# Mutating an antibody Fv against a Dyella antitoxin-domain protein

A tryptophan on a helix marks this site, in the company of leucines, a phenylalanine and several charged residues. The target is the antitoxin Xre/MbcA/ParS-like toxin-binding domain-containing protein from Dyella, and the binder is an antibody Fv.

Target sequence: MSNSLLLRILALAERIEPDREAIWEWFFRTPISPYGRTAYELGQDGEGDAVIAFLERAIEASNTSHLDVIPAQAGIL

Starting design: VH: QITLKESGPTLVKPTQTLTLTCTVSGFSLGLSMEHWIRQPPGKALEWLGVIYDPDYASYNAAFMSRLTITKDNSKNQVVLTMNNMDPVDTATYYCARLEVSDGGIDYWGQGTLVTVSS VL: DIQMTQSPSSLSASVGDRVTITCKASQDIYDDLAWYQQKPGKAPKLLIYDASSRFTGVPDRFSGSGYGTDFTFTISSLQPEDIATYFCQQGDDLPLTFGQGTKLEIK

This is the structural model for those sequences.
Amino acid sequence: MSNSLLLRILALAERIEPDREAIWEWFFRTPISPYGRTAYELGQDGEGDAVIAFLERAIEASNTSHLDVIPAQAGIL
Amino acid sequence: QITLKESGPTLVKPTQTLTLTCTVSGFSLGLSMEHWIRQPPGKALEWLGVIYDPDYASYNAAFMSRLTITKDNSKNQVVLTMNNMDPVDTATYYCARLEVSDGGIDYWGQGTLVTVSS
Amino acid sequence: DIQMTQSPSSLSASVGDRVTITCKASQDIYDDLAWYQQKPGKAPKLLIYDASSRFTGVPDRFSGSGYGTDFTFTISSLQPEDIATYFCQQGDDLPLTFGQGTKLEIK
């Protein structure tokens, strides 16, 4: 995985999850549905665009809600 | 004020293990990535590795058999351990930060001289 | 590993001159290039990241450009305090790799 792809993923995740340690836990250890693989694994396999698209959709969903749904769906808990 | 400071300077004998501690202040280790980089006298910088999270690091393949980087967020410390030191490993060793928003290695420690000699 | 080829290896210029240094990557690194200044006995200082973005507090006379494999660093009007070694660094893939440097001297 390229260093700049990593930085872009972390920047997008930070917009959803304010707990930085939780971002690392999600990145390394939480499989992303429907892929069944972590953001780290997808990035290592050249599928970083799938991670970016997932995060962009999660950000968009958060911005359109009048209730700020805690974005646990970014993989943190 | 953001600072990083390497322990040392250090004199080691060939075959001994080097341990360097980088102590940080002015930022949280939680999301930042800490790099170890060295500069042999009169030569280009060499990247050694990066630590993301206490359980995850990436290493330069040239050094990975003898190199370990660890991170303790509660102590604000990053530790480099390098086994089987050789005179060619004589260099100034830097710890450095990569902050997500800056896109580059924005803050460097002052560096510490490591001399490997009989 | 991505090789970074920097030129010239040394450069001598007068105060007020425009200085240009180039860096070439052995493969496409997009805009993942940083430029650093290093004075003798000191740690490097970040000047430019993402090929063209100035780091906080860096004077306007320092600039960068490029995309892909060919990159340029420019000092628009050389000042006496700009005596240093300058080098590029690619950030696209690990290991991070550095140019060998350009030593800049004032005539």

All structures and binding outcomes here are computed predictions, and no experiment backs them. Binder residues are marked heavy or light, and unmarked residues belong to the target. Numbering is sequential along each chain and follows no antibody scheme.

## Round 1: heavy G30I, light G91Y

Heavy G30, in CDR-H1, makes a backbone hydrogen bond to W24, while light G91, in CDR-L3, grazes N3 and S4. The variant is predicted to engage the target less strongly than the running best, here the starting design. No reliable pose emerges, and the effects of the two enlargements cannot be separated.

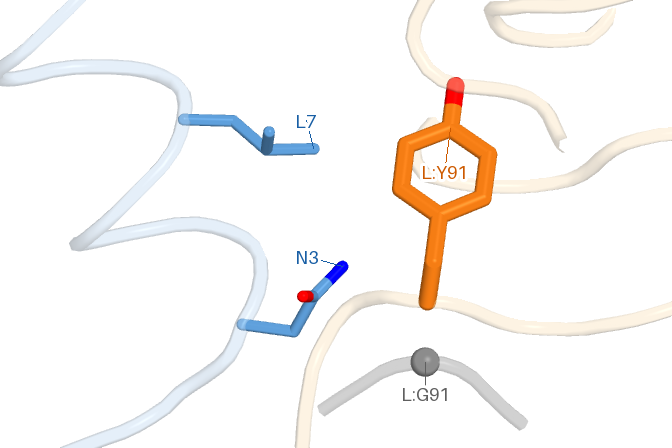
Light G91Y beside N3 and L7, with the old side chain gray, the new one orange and target residues blue. Throughout, dashed lines are the polar contacts of just the one model drawn; a bond that most other predictions lack is treated as absent in the text.

## Round 2: heavy G30I

The glycine that bonds to W24 now changes alone. The likely effect is that binding gets weaker. The complex is too uncertain to read, but the loop may need glycine's small size or backbone freedom.

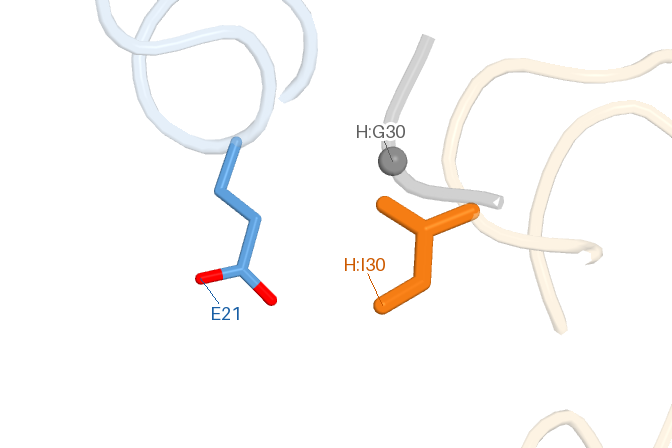
Heavy G30I near E21.

## Round 3: heavy Y56L, light G91A

Heavy Y56, in CDR-H2, rests against F28 and R29, and light G91 lies at the fringe of N3 and S4. In the prediction, this binder underperforms the running best by a wide margin. It has no dependable pose. Losing aromatic packing against F28 is a plausible cost, though the alanine could also contribute.

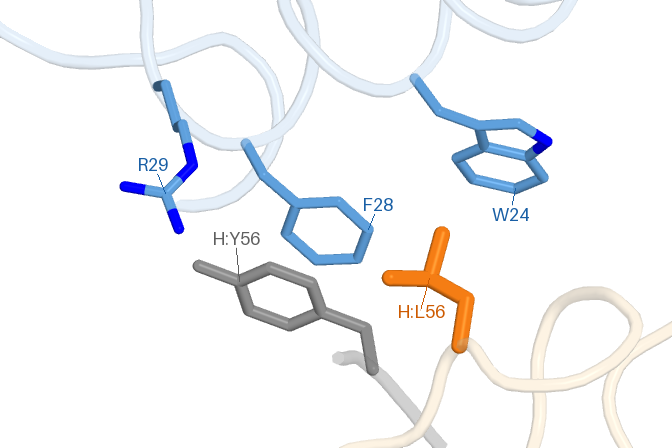
Heavy Y56L with W24, F28 and R29.

## Round 4: heavy M33W

Heavy M33, in CDR-H1, nestles against L7 and W24. The computed verdict on tryptophan here is a probable large impairment. Its contacts are unresolved, but a rigid double ring may not fit where flexible methionine does.

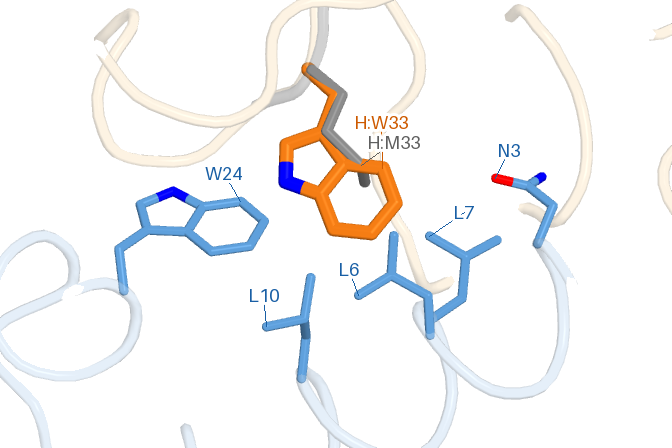
Heavy M33W laid onto the earlier pose, among L6, L7, L10 and W24.

## Round 5: heavy Y56W

The tyrosine against F28 and R29 becomes a larger aromatic. Following this mutation, predicted binding is sharply reduced. No trustworthy pose shows why. Aromatic character alone seems insufficient, so tyrosine's shape or hydroxyl may matter.

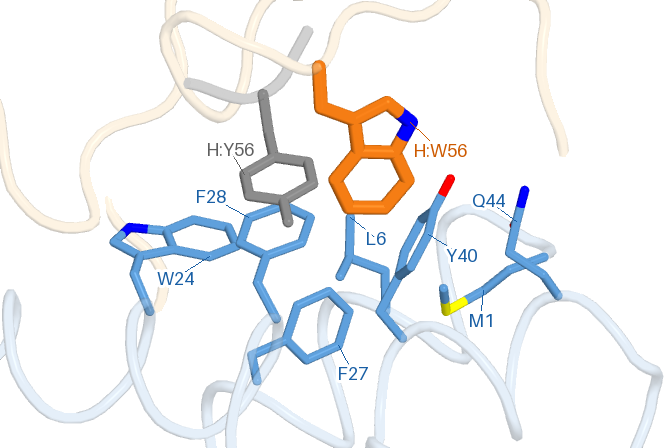
Heavy Y56W with target residues including W24, F27, F28 and Y40.

## Round 6: heavy M33W, heavy D53W, light D92N

Heavy M33 touches L7 and W24. Heavy D53, in CDR-H2, lies against W24 and F28 and forms a salt bridge with R29, while light D92, in CDR-L3, bonds backbone to backbone with N3. Modelled engagement wanes greatly, leaving no clear pose. Heavy M33W is already costly alone, and removing the charge facing R29 may add to the damage.

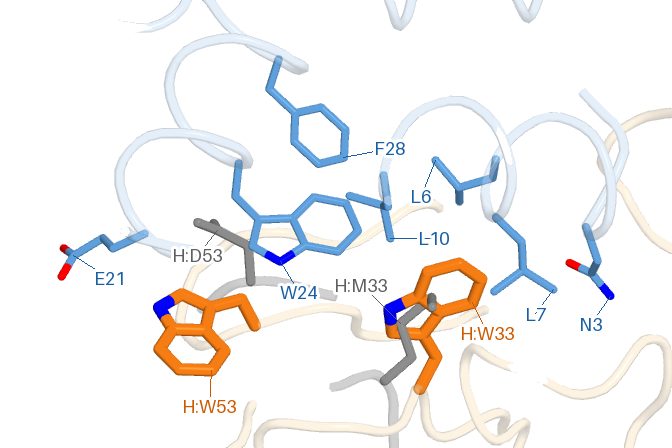
Heavy M33W and heavy D53W with target residues including L7, L10, W24 and F28.

## Round 7: heavy Y52L, heavy Y56A, heavy E99R

Heavy Y52, in CDR-H2, contacts L6, W24 and F28, and heavy Y56 covers F28 and R29. Heavy E99, in CDR-H3, pairs with R20. The variant is expected to engage the target far less strongly than the running best. Its placement is uncertain. Lost ring packing and repulsion from R20 are both reasonable suspects.

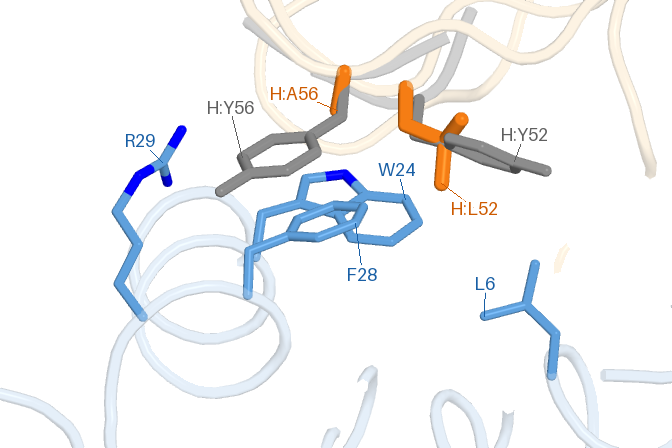
Heavy Y52L and heavy Y56A laid onto the earlier pose, beside L6, W24, F28 and R29.

## Round 8: heavy V100S

Heavy V100, in CDR-H3, sits on L10 and A11. The predicted effect of serine is weaker binding, so the starting design remains the running best. No firm pose is available, but a small polar side chain probably covers this nonpolar patch poorly.

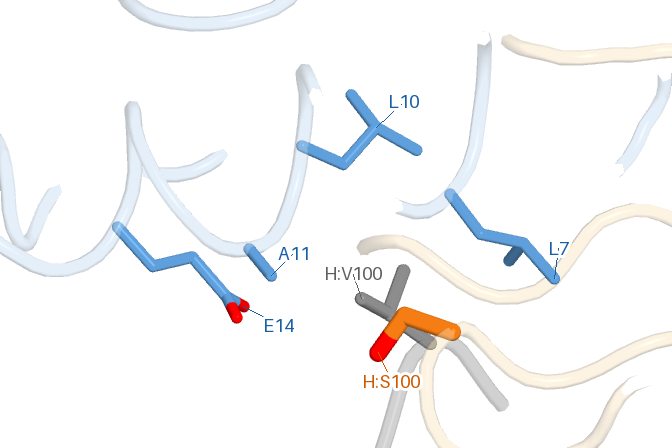
Heavy V100S with L7, L10, A11 and E14.

## Round 9: heavy D53N, light D32Y

Heavy D53 touches W24 and F28 and pairs with R29. Light D32, in CDR-L1, hydrogen-bonds to S4. This binder is predicted to outbind the running best, and both mutations carry forward.

Heavy N53 keeps only the W24 contact, and light Y32 leans on S4. Light D92 gains a backbone hydrogen bond to S4 and heavy Y56 reaches W24, while CDR-H1 loses contacts with L10 and W24. A better fit around S4 may outweigh the lost salt bridge, though neither mutation is tested alone.

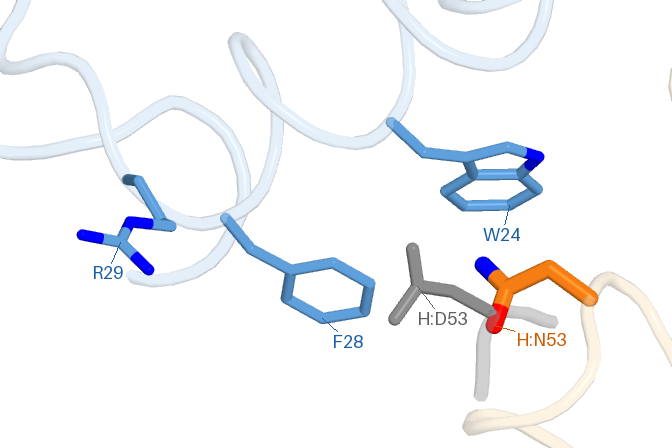
Heavy D53N with W24, F28 and R29.

## Round 10: heavy G30Q, heavy Y52V, heavy Y56W

In the new running best, heavy G30 brushes R20, heavy Y52 meets L6 and W24, and heavy Y56 meets W24 and F28. The computed result is a probable severe impairment, with no credible pose. Heavy Y56W, harmful alone earlier, could account for much of it.

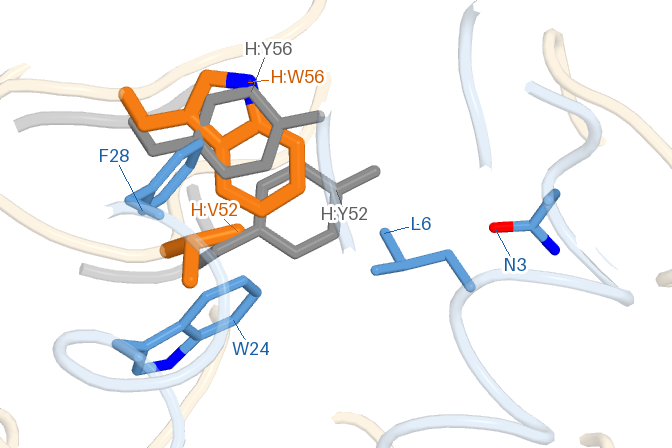
Heavy Y56W and heavy Y52V laid onto the earlier pose, near N3, L6, W24 and F28.

## Round 11: heavy L31P, heavy D55E, heavy D102Y

Heavy L31, in CDR-H1, makes a backbone hydrogen bond to R20. Heavy D55 in CDR-H2 and heavy D102 in CDR-H3 have no lasting target contact. Following these mutations, predicted binding is enhanced, and all three are kept.

Heavy P31 retains the bond and also presses against R20, while the other two new residues make no stable contact. Heavy E99 loses its R20 salt bridge but escapes the like charge of E14, and heavy M33 leaves L7. Proline may help by stiffening the loop, but its share is not isolated.

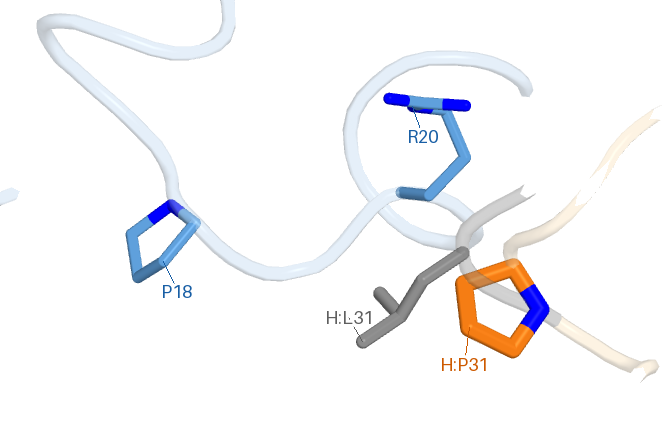
Heavy L31P beside P18 and R20.

## Round 12: heavy N53D

Heavy N53, resting on W24, reverts to aspartate. Modelled engagement intensifies, and this variant becomes the running best.

Heavy D53 regains F28 and the R29 salt bridge. Heavy S28 now hydrogen-bonds to E21, and heavy P31 trades its R20 hydrogen bond for packing against E21 and W24. Heavy Y52 and heavy Y56 stop packing against W24. Since asparagine and aspartate are similar in size, charge pairing is the likeliest cause of the gain.

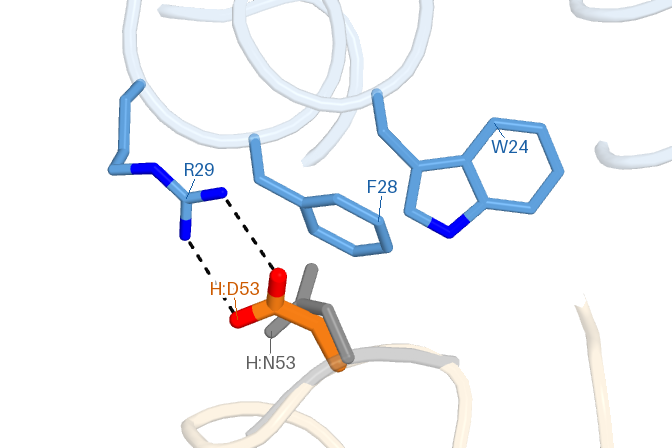
Heavy N53D with W24, F28 and R29, the old binder laid onto the new pose.

## Round 13: heavy P31L, heavy Y102D

Heavy P31 contacts R20, E21 and W24, whereas heavy Y102 has no consistent target partner. With both reverted, the binder is predicted to fall far short of the running best.

Heavy L31 touches R20, I23 and W24. Despite added packing elsewhere on W24 and S2, heavy S28 loses E21 and light L96 loses N3. Leucine may seat the loop differently, though heavy Y102 could matter indirectly.

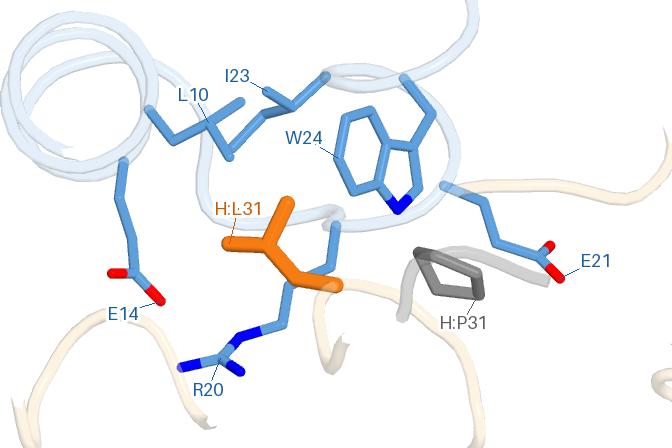
Heavy P31L with target residues including R20, E21, I23 and W24.

## Round 14: heavy G30S, heavy P31L, heavy E55D

Heavy G30 skims W24, heavy P31 lies against R20, E21 and W24, and heavy E55 just reaches R29. The likely effect is that binding gets much weaker.

Heavy S30 still skims W24, heavy L31 loses it, and heavy D55 gains a salt bridge with R29. Heavy M33 shifts from L7 and L10 to W24, and the bond from heavy S28 to E21 again disappears. Proline loss, shared with round 13, is a plausible but unproven cause.

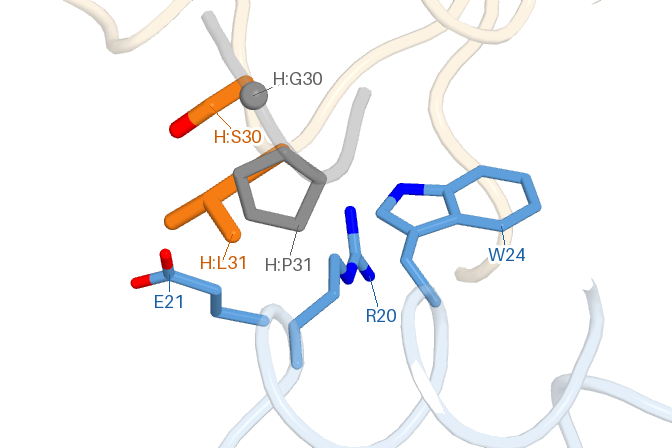
Heavy P31L and heavy G30S with R20, E21 and W24.

## Round 15: light L96S

Light L96, in CDR-L3, rests against N3. The serine variant is predicted to underperform the running best badly.

Light S96 makes no sustained target contact. Heavy S28 loses E21, heavy M33 trades L10 for W24, and heavy V100 trades A11 for L7. These distant shifts suggest that the leucine helps position both chains.

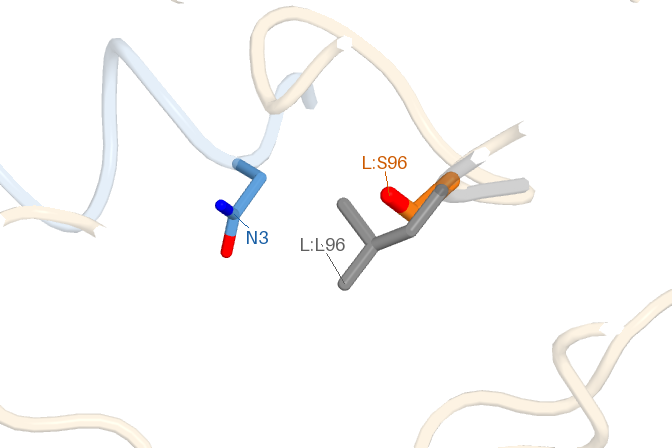
Light L96S beside N3.

## The overall best design

The round 12 design is best, with a confidently modelled interface and far better predicted binding than the start. It carries heavy L31P, heavy D55E, heavy D102Y and light D32Y.

Final design: VH: QITLKESGPTLVKPTQTLTLTCTVSGFSLGPSMEHWIRQPPGKALEWLGVIYDPEYASYNAAFMSRLTITKDNSKNQVVLTMNNMDPVDTATYYCARLEVSYGGIDYWGQGTLVTVSS VL: DIQMTQSPSSLSASVGDRVTITCKASQDIYDYLAWYQQKPGKAPKLLIYDASSRFTGVPDRFSGSGYGTDFTFTISSLQPEDIATYFCQQGDDLPLTFGQGTKLEIK

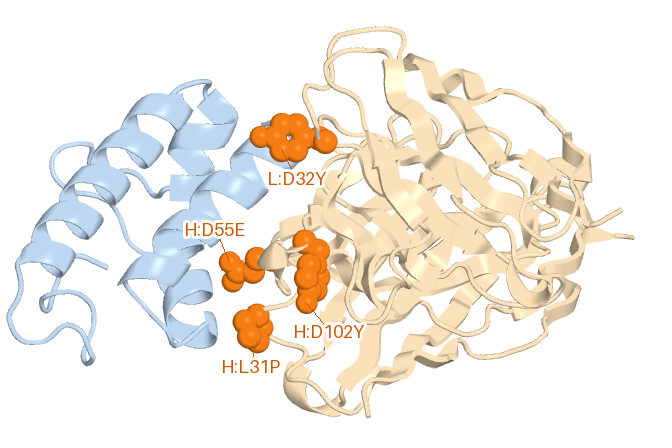
The final complex, with the target pale blue, the binder pale orange and side chains that differ from the start as orange spheres.

## What this target wants

The predictions favor closely fitted hydrophobic cover. Heavy Y52 lies on L6 and F28 with a backbone hydrogen bond to W24, and heavy Y56 covers F28 and Y40. Medium-sized nonpolar side chains, heavy M33, heavy L98 and heavy V100, suit the patch formed by L7, L10 and A11.

Around that core, they favor acids facing arginines: heavy D53 for R29 and, on weaker evidence, heavy E99 for R20. Heavy G30 and probably heavy P31 suit the loop beside E21 and W24. At N3 and S4, the preferred design combines packing by light L96 and light Y32 with hydrogen bonds from the CDR-L3 backbone.

Single mutations argue against isoleucine at heavy 30, tryptophan at heavy 33 or heavy 56, asparagine at heavy 53, and serine at heavy 100 or light 96. The four retained mutations are tested only in combinations, so their individual worth remains uncertain.